# Shaping a minibinder against an SCP domain-containing protein

The binder covered a surface made of a β-strand edge, the loops beside it and parts of nearby helices. That surface belonged to an SCP domain-containing protein from Bdelloidea, and the sequence shown may be one domain of it. All structures and outcomes here were computed, so experiments might show different effects on binding.

Target sequence: MAYAFTAEQKKYQEDSLKHHNTLRARHCAAALQLDDILNKIAQDYANLLASKILFQHSNNGFGENLYMMSSSVPINNFAVTAAIQSWYDEIKDYDYNQPQFSMETGHFTQVVWKNSQKLGVGVGFSADKRRAYVVANYNPAGNSMGEYSQ

Starting binder, 89 residues: MRVENLEFDYEDENGHETFTASVRIGNWFVEGIVERYGGKSFASLAKEETFPDGTIIKSMVPRMEVRPLNDEEIKAMLRQIVEGFVSKL

Here is the predicted structure of the unmutated complex.
Amino acid sequence: MAYAFTAEQKKYQEDSLKHHNTLRARHCAAALQLDDILNKIAQDYANLLASKILFQHSNNGFGENLYMMSSSVPINNFAVTAAIQSWYDEIKDYDYNQPQFSMETGHFTQVVWKNSQKLGVGVGFSADKRRAYVVANYNPAGNSMGEYSQ
Amino acid sequence: MRVENLEFDYEDENGHETFTASVRIGNWFVEGIVERYGGKSFASLAKEETFPDGTIIKSMVPRMEVRPLNDEEIKAMLRQIVEGFVSKL
Repeated sequence: MAYAFTAEQKKYQEDSLKHHNTLRARHCAAALQLDDILNKIAQDYANLLASKILFQHSNNGFGENLYMMSSSVPINNFAVTAAIQSWYDEIKDYDYNQPQFSMETGHFTQVVWKNSQKLGVGVGFSADKRRAYVVANYNPAGNSMGEYSQ
Repeated sequence: MRVENLEFDYEDENGHETFTASVRIGNWFVEGIVERYGGKSFASLAKEETFPDGTIIKSMVPRMEVRPLNDEEIKAMLRQIVEGFVSKL
């Protein structure tokens, strides 16, 4: 099923996929693939968050990483990879000797979760362009108990 | 490390309960979250960093289903979530 995305939305999706897969390769995790159903779900939710100035998880049942940047000036040329890198940078706190769930590294573990296969990404902007919201959805969801050693 | 000034909050929206514990430490605002609905409990963590130029970055960890928890167990989990993050700052 083909969904209508703007060129900018497609760029965010593709940049996010490429950056995820670069990071996942470091951990021997298989490459993700974009899924247009997940892209639509993520983009609609990012738009909702931006329109209402909200920051909370959806209830869609997929894995979900959220990021928001607020600036004192309108955001120009937003780099979606900054969100993915911010999530991944939690690696500095991950204890491979105790591979169990830890909230402070939950973004990182979702980014590199071996069993996740599909990715959808949306980016929404507030009306004044001073806030950017990034929603990444993963299927299957990561961060299941007993699977963190992966 | 014990966080002494946790602020607890509770909301119930038509059987969807949300428990939070939050603290501001330096340029961080940290919030542990437990939701209880449909006979299930879910945990997450929100973090907000404020930068000198006024930029704010927020992120929220994916929800993780946990075992069903009563109110006192939820408060204990919220403290553990927040203290776990704060200890890494």

At the start, the binder's fifth strand paired with the target's strand, with binder I56, K58 and M60 making backbone hydrogen bonds to target S70, M68 and L66, respectively. The binder loop that followed, V61 to M64, lay across target H57, H107 and their neighbours. To one side, binder L45 and I81 rested on target M103, and binder K47 formed a salt bridge with target E90. Every swap below was made in the binder, on the best design so far, called the current lead.

## 1. R63→D, G84→P and K88→Q

This variant was predicted to come out level with the starting design. Binder D63 still touched target H57 but lacked arginine's hydrogen bonds to S58 and N59. In the binder's helix, P84 only grazed target E104, as glycine had, and Q88 kept target D93 while losing E104. The lost contacts therefore seemed dispensable, and the starting design remained the current lead.

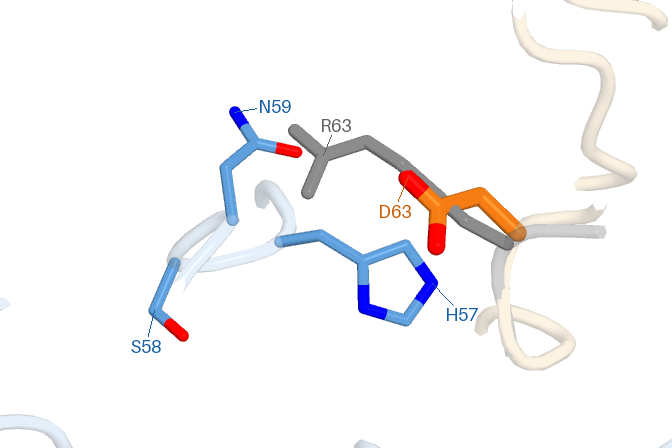
Binder R63→D beside target H57, S58 and N59, with the old side chain gray, the new one orange and target residues blue. In every panel, a dashed line is a polar contact in that particular model; a bond that most other predictions lack is treated as absent in the text.

## 2. A43→Y, I56→L and P62→N

Modeling suggested that these swaps cost the binder affinity. Binder Y43 reached target F101 and M103, and L56 preserved the backbone bond to target S70. Binder N62, however, traded proline's packing against target E64, N65, H107 and Q110 for contact with G63 and a bond to E64's backbone. Losing the ring may have outweighed the tyrosine's added contact.

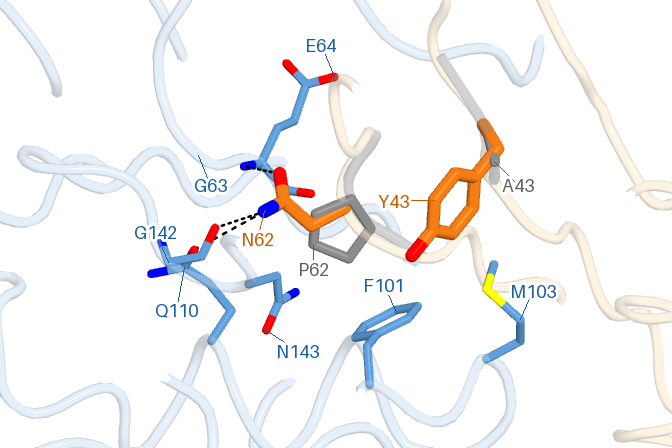
Binder P62→N and A43→Y, with target residues including G63, E64, F101 and M103.

## 3. S44→T

When S44→T was introduced, predicted binding improved. Serine, in the binder's fourth strand, had only brushed target M103, whereas threonine rested against target H57. Threonine's branched side chain also favors β-strands, so a steadier strand may have mattered as much as the new contact. This variant became the current lead.

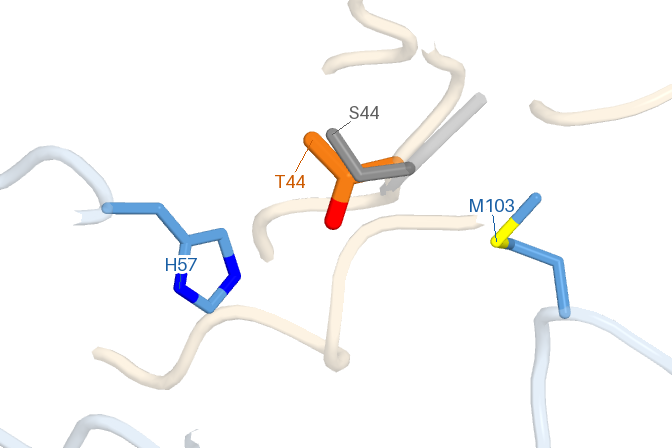
Binder S44→T with target H57 and M103.

## 4. V61→H, R63→H and F85→H

The thing to know about these histidines is that they weakened the modelled interaction. Binder H61 gained a hydrogen bond to target E90 but lost valine's packing on M103 and G106. Binder H63 kept its bond to target N59 without those to the H57 and S58 backbones, and binder H85 left target E104. The loss of nonpolar packing was one plausible cause.

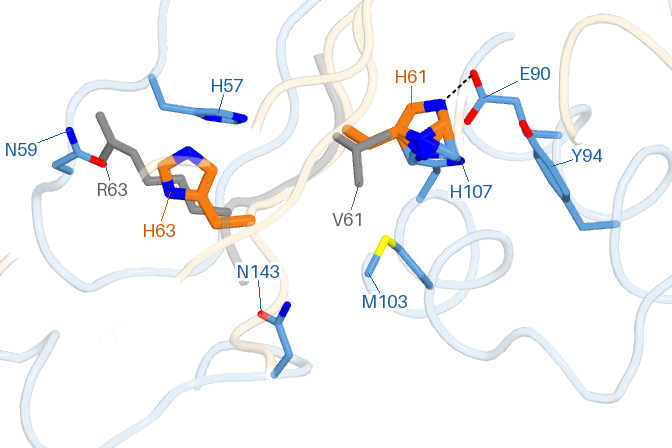
Binder V61→H and R63→H, with target residues including H57, N59, E90 and H107.

## 5. V61→P and V66→I

This pair was predicted to finish ahead of the current lead, and both swaps were carried forward. Binder P61 kept the backbone bond to target H57 and lay against G106 and H107, though valine's bond to H107 was gone. Binder M64 gained contact with target M103, while position 66 had no lasting contact before or after. Proline may have stiffened the loop in a useful shape, but its effect was not isolated.

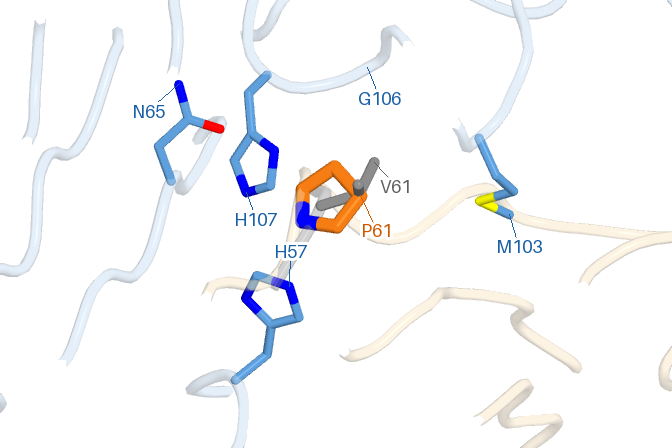
Binder V61→P with target H57, N65, M103, G106 and H107.

## 6. F8→Y

Modeling suggested that the binder retained its affinity upon F8→Y. Neither ring, in the binder's first strand, engaged the target steadily, so the added hydroxyl probably had little to offer. Binder T55 lost contact with target M69 at no evident cost, and the current lead stayed.

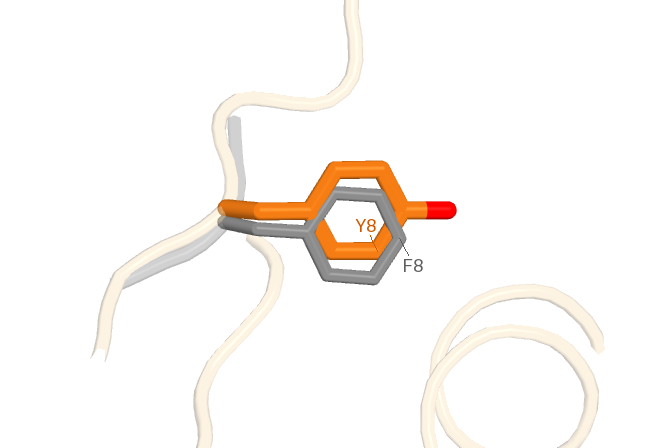
Binder F8→Y, with no target residue near enough to draw.

## 7. I56→H and M60→Y

With these swaps in the current lead, predicted binding declined sharply. Binder I56 had bonded to target S70, and binder M60 had nestled among target F55, Q56, H57 and L66. The variant could not be placed reliably on the target, leaving no new contacts to interpret. A rigid tyrosine may have been too bulky for methionine's space, although the histidine could also have contributed.

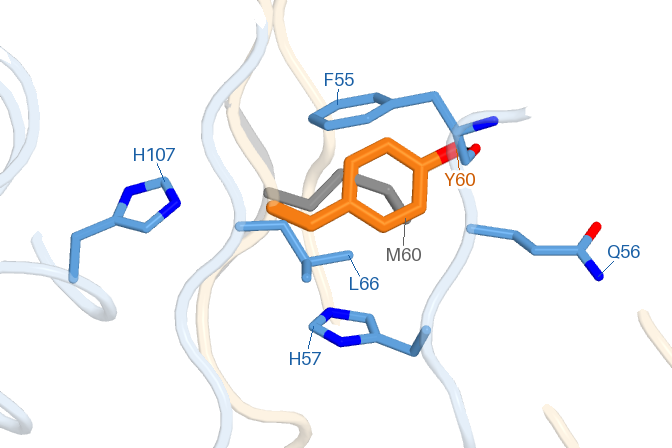
Binder M60→Y with target F55, Q56, H57, L66 and H107.

## 8. N14→D, A46→L and M77→K

Together, these swaps strengthened the predicted interaction, and all three entered the current lead. Binder L46, in the fourth strand, reached target F55, where alanine had made no steady contact. Binder T44 and P62 also regained target H57 and E64, respectively. Leucine against an aromatic ring offered the simplest explanation, but binder D14 and K77, neither in lasting contact with the target, might have helped indirectly.

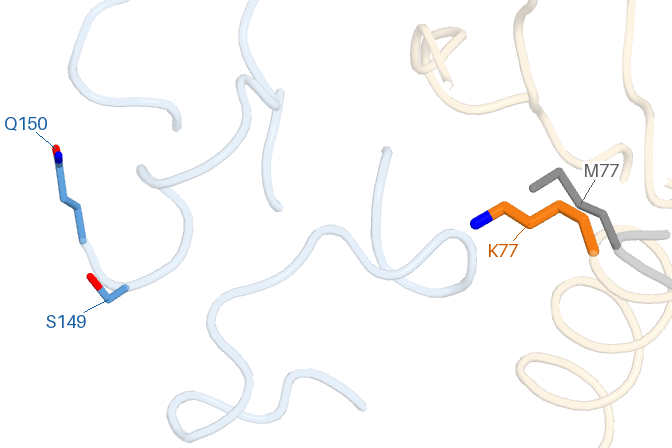
Binder M77→K with target S149 and Q150.

## 9. K58→P and M60→S

This variant was predicted to fall far behind the current lead. Binder P58 still touched target F55 and M68, but the backbone bond to M68 vanished, as did those to target L66 and S70. Binder S60 bonded to target H57 and H107, and binder K47 lost its salt bridge. Proline has no amide hydrogen to donate and fits strands poorly, so it may have unzipped the pairing.

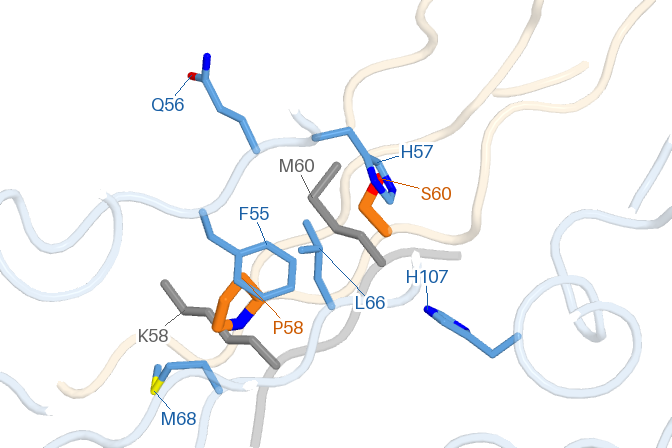
Binder M60→S and K58→P, with target residues including F55, H57, L66 and M68.

## 10. L45→N and R63→T

Modeling indicated a loss of affinity upon these swaps. Binder N45 replaced leucine's packing on target M103 with a hydrogen bond to that residue's backbone. Binder T63 touched target H57 but no longer bonded to S58 or N59. Since those bonds had seemed expendable in variant 1, the likelier cost was removing a nonpolar partner from the target's methionine.

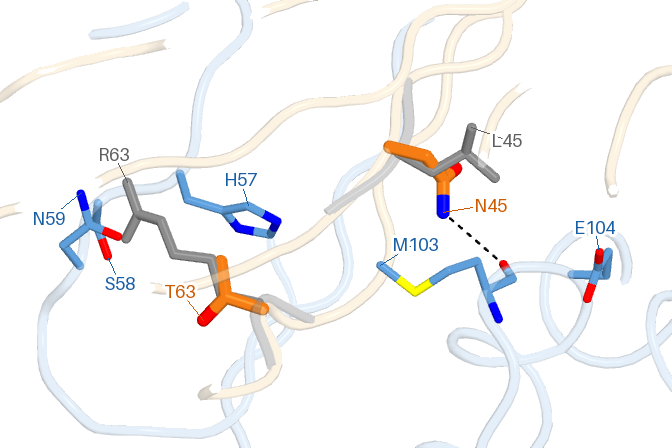
Binder R63→T and L45→N with target H57, S58, N59, M103 and E104.

## 11. I56→V

When I56→V was introduced, computed binding held steady. Binder position 56 met target S70 through its backbone, and valine, another branched strand former, preserved that bond. Isoleucine's extra carbon apparently added little, and the current lead was unchanged.

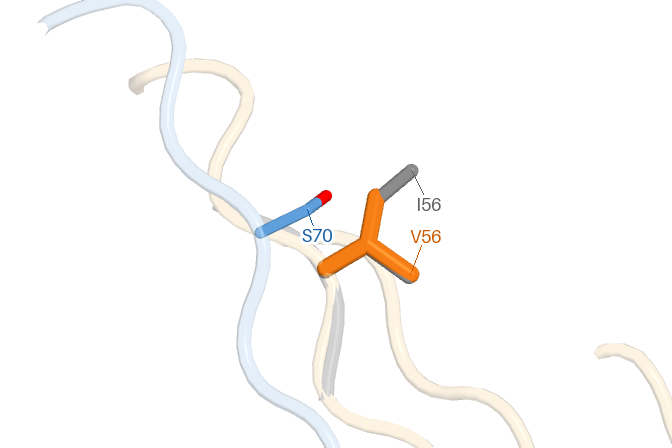
Binder I56→V with target S70.

## 12. T55→W and I56→L

The main point about this pair is that it weakened the predicted interaction. Binder W55 kept contact with target M69 and extended to S71, while binder L56 added packing to its bond with target S70. Binder I57, however, lost target M69. The large indole may have crowded its neighbour away, though leucine, also present in variant 2, could not be cleared.

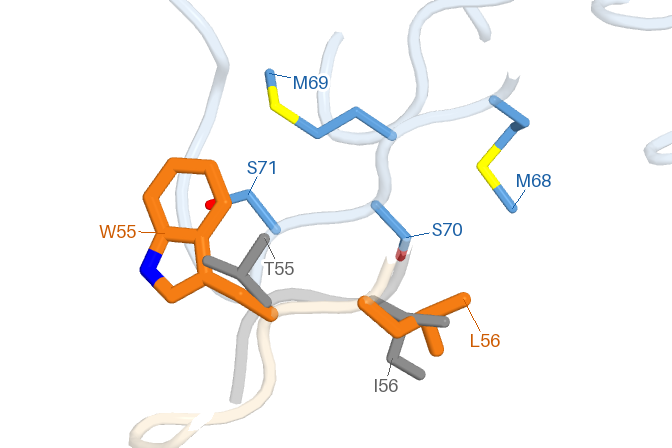
Binder I56→L and T55→W with target M68, M69, S70 and S71.

## 13. A43→Q, L45→F and P62→A

These swaps were predicted to leave the binder far behind the current lead. Binder Q43 and F45 both lay on target M103, with F45 also reaching target E104. Binder A62 stayed against target Q110 and made backbone hydrogen bonds to E64, N65 and N143. These contacts did not explain the large drop. A looser loop or crowding around target M103 were possible causes.

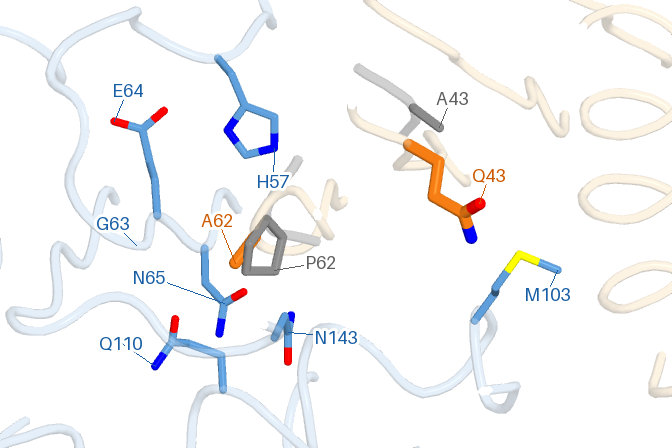
Binder P62→A and A43→Q, with target residues including E64, N65, M103, Q110 and N143.

## 14. K58→R and P61→V

Modeling suggested that the binder lost affinity with this pair. Binder R58 reproduced lysine's contacts with target F55 and M68. Binder V61 recovered its backbone bond to target H107, but binder T44, S59 and P62 lost their packing on target H57, H107 and Q110, respectively. Read alongside variant 5, this supported a role for proline in setting the loop's shape, without excluding a cost from arginine.

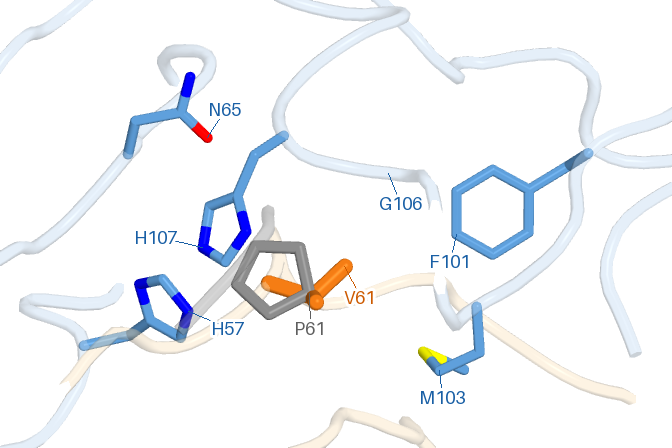
Binder P61→V, with target residues including H57, M103, G106 and H107.

## 15. P61→S and I66→V

Once these swaps were introduced, predicted binding fell steeply. Binder S61 kept target H57 and M103 but left G106 and H107, and binder M60 lost its backbone pairing with target L66. Binder position 66 again made no steady contact. A small, flexible serine probably let the loop shift enough to fray the end of the paired strand.

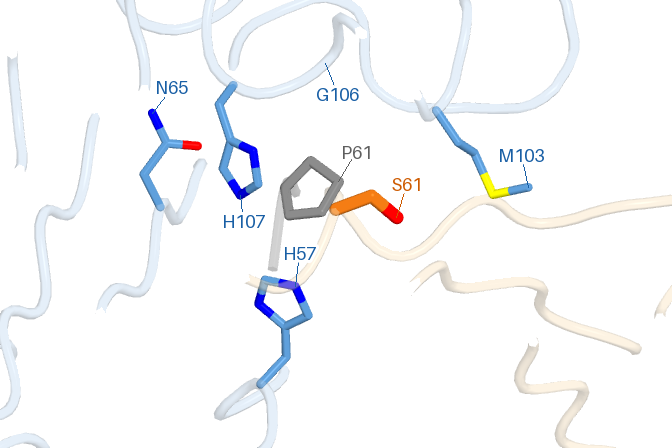
Binder P61→S with target H57, N65, M103, G106 and H107.

## 16. L46→R, T55→I and K58→P

This combination greatly weakened the modelled interaction. No dependable bound arrangement emerged, so only the old contacts offered clues: binder L46 had touched target F55, binder T55 had touched target M69, and binder K58 had paired with target M68. Proline at 58 was again a suspect, and a charged arginine beside target F55 may have added to the damage.

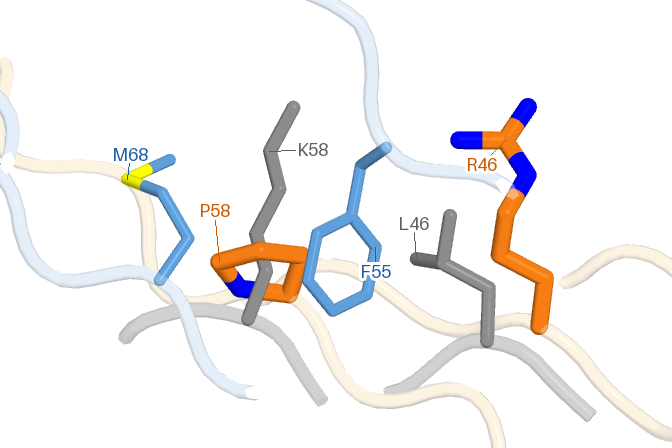
Binder K58→P and L46→R with target F55 and M68.

## 17. I57→H and M60→Q

This variant was predicted to trail the current lead by a wide margin. The contacts hardly explained why: binder H57 still lay on target Y67 and M69, and binder Q60 kept all of methionine's partners except target Q56. Polar groups pay a price for leaving water, which these largely nonpolar surfaces may not have repaid.

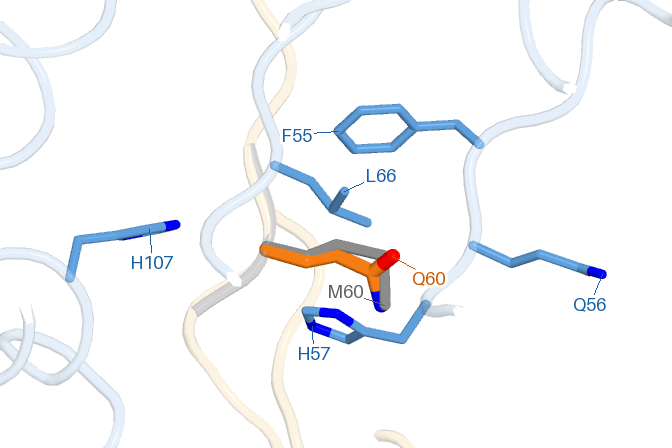
Binder M60→Q with target F55, Q56, H57, L66 and H107.

## 18. M60→S

Modeling suggested that the binder kept its affinity upon M60→S alone, and the current lead stayed. Binder S60 still touched target F55, H57 and L66, preserved the pairing with L66, and added hydrogen bonds to H57. Because variant 9 had differed from this one only by K58→P, its large drop pointed to the proline.

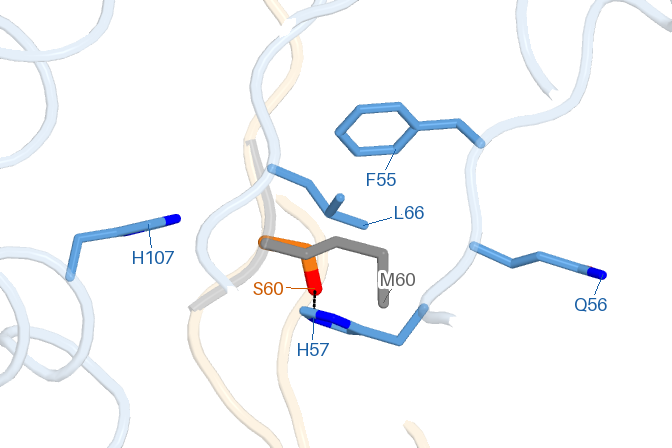
Binder M60→S with target F55, Q56, H57, L66 and H107.

## The best design

Variant 8 was the overall best, carrying N14→D, S44→T, A46→L, V61→P, V66→I and M77→K. It was predicted to be far better than the start, and its interface was modelled with confidence.

Final sequence: MRVENLEFDYEDEDGHETFTASVRIGNWFVEGIVERYGGKSFATLLKEETFPDGTIIKSMPPRMEIRPLNDEEIKAKLRQIVEGFVSKL

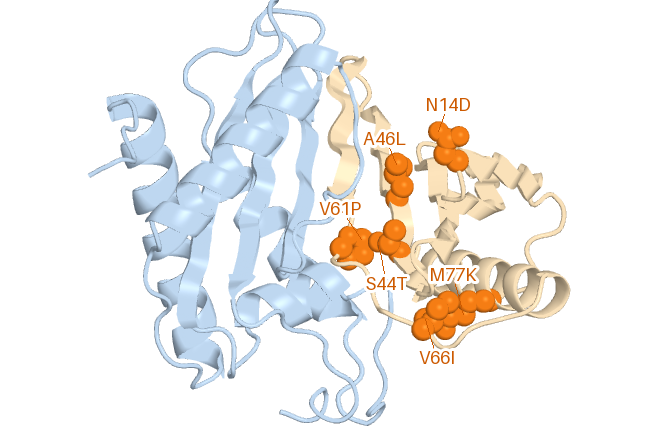
The whole final complex, with the target pale blue, the binder pale orange and side chains that differ from the start as orange spheres.

## What this target wants from a binder

Above all, the predictions favored an unbroken strand pairing, from binder positions 56, 58 and 60 to target S70, M68 and L66. Isoleucine or valine served at 56, lysine at 58, and methionine or serine at 60. In the following loop, the best design had prolines at 61 and 62, which probably held a firm shape against target H57, G106, H107 and Q110.

Around that core, the predictions favored moderately sized nonpolar side chains: binder L45 on target M103, binder L46 on target F55, and binder I57 on target Y67 and M69. Threonine at binder position 44 was the only gain shown in isolation, while the hydrogen bonds of binder R63 appeared optional.

The clearest thing to avoid was proline at binder position 58. Combined swaps also cautioned, less certainly, against polar replacements at binder positions 45, 57 and 61, large aromatics at 55 and 60, and removing either loop proline, even when the replacement added hydrogen bonds.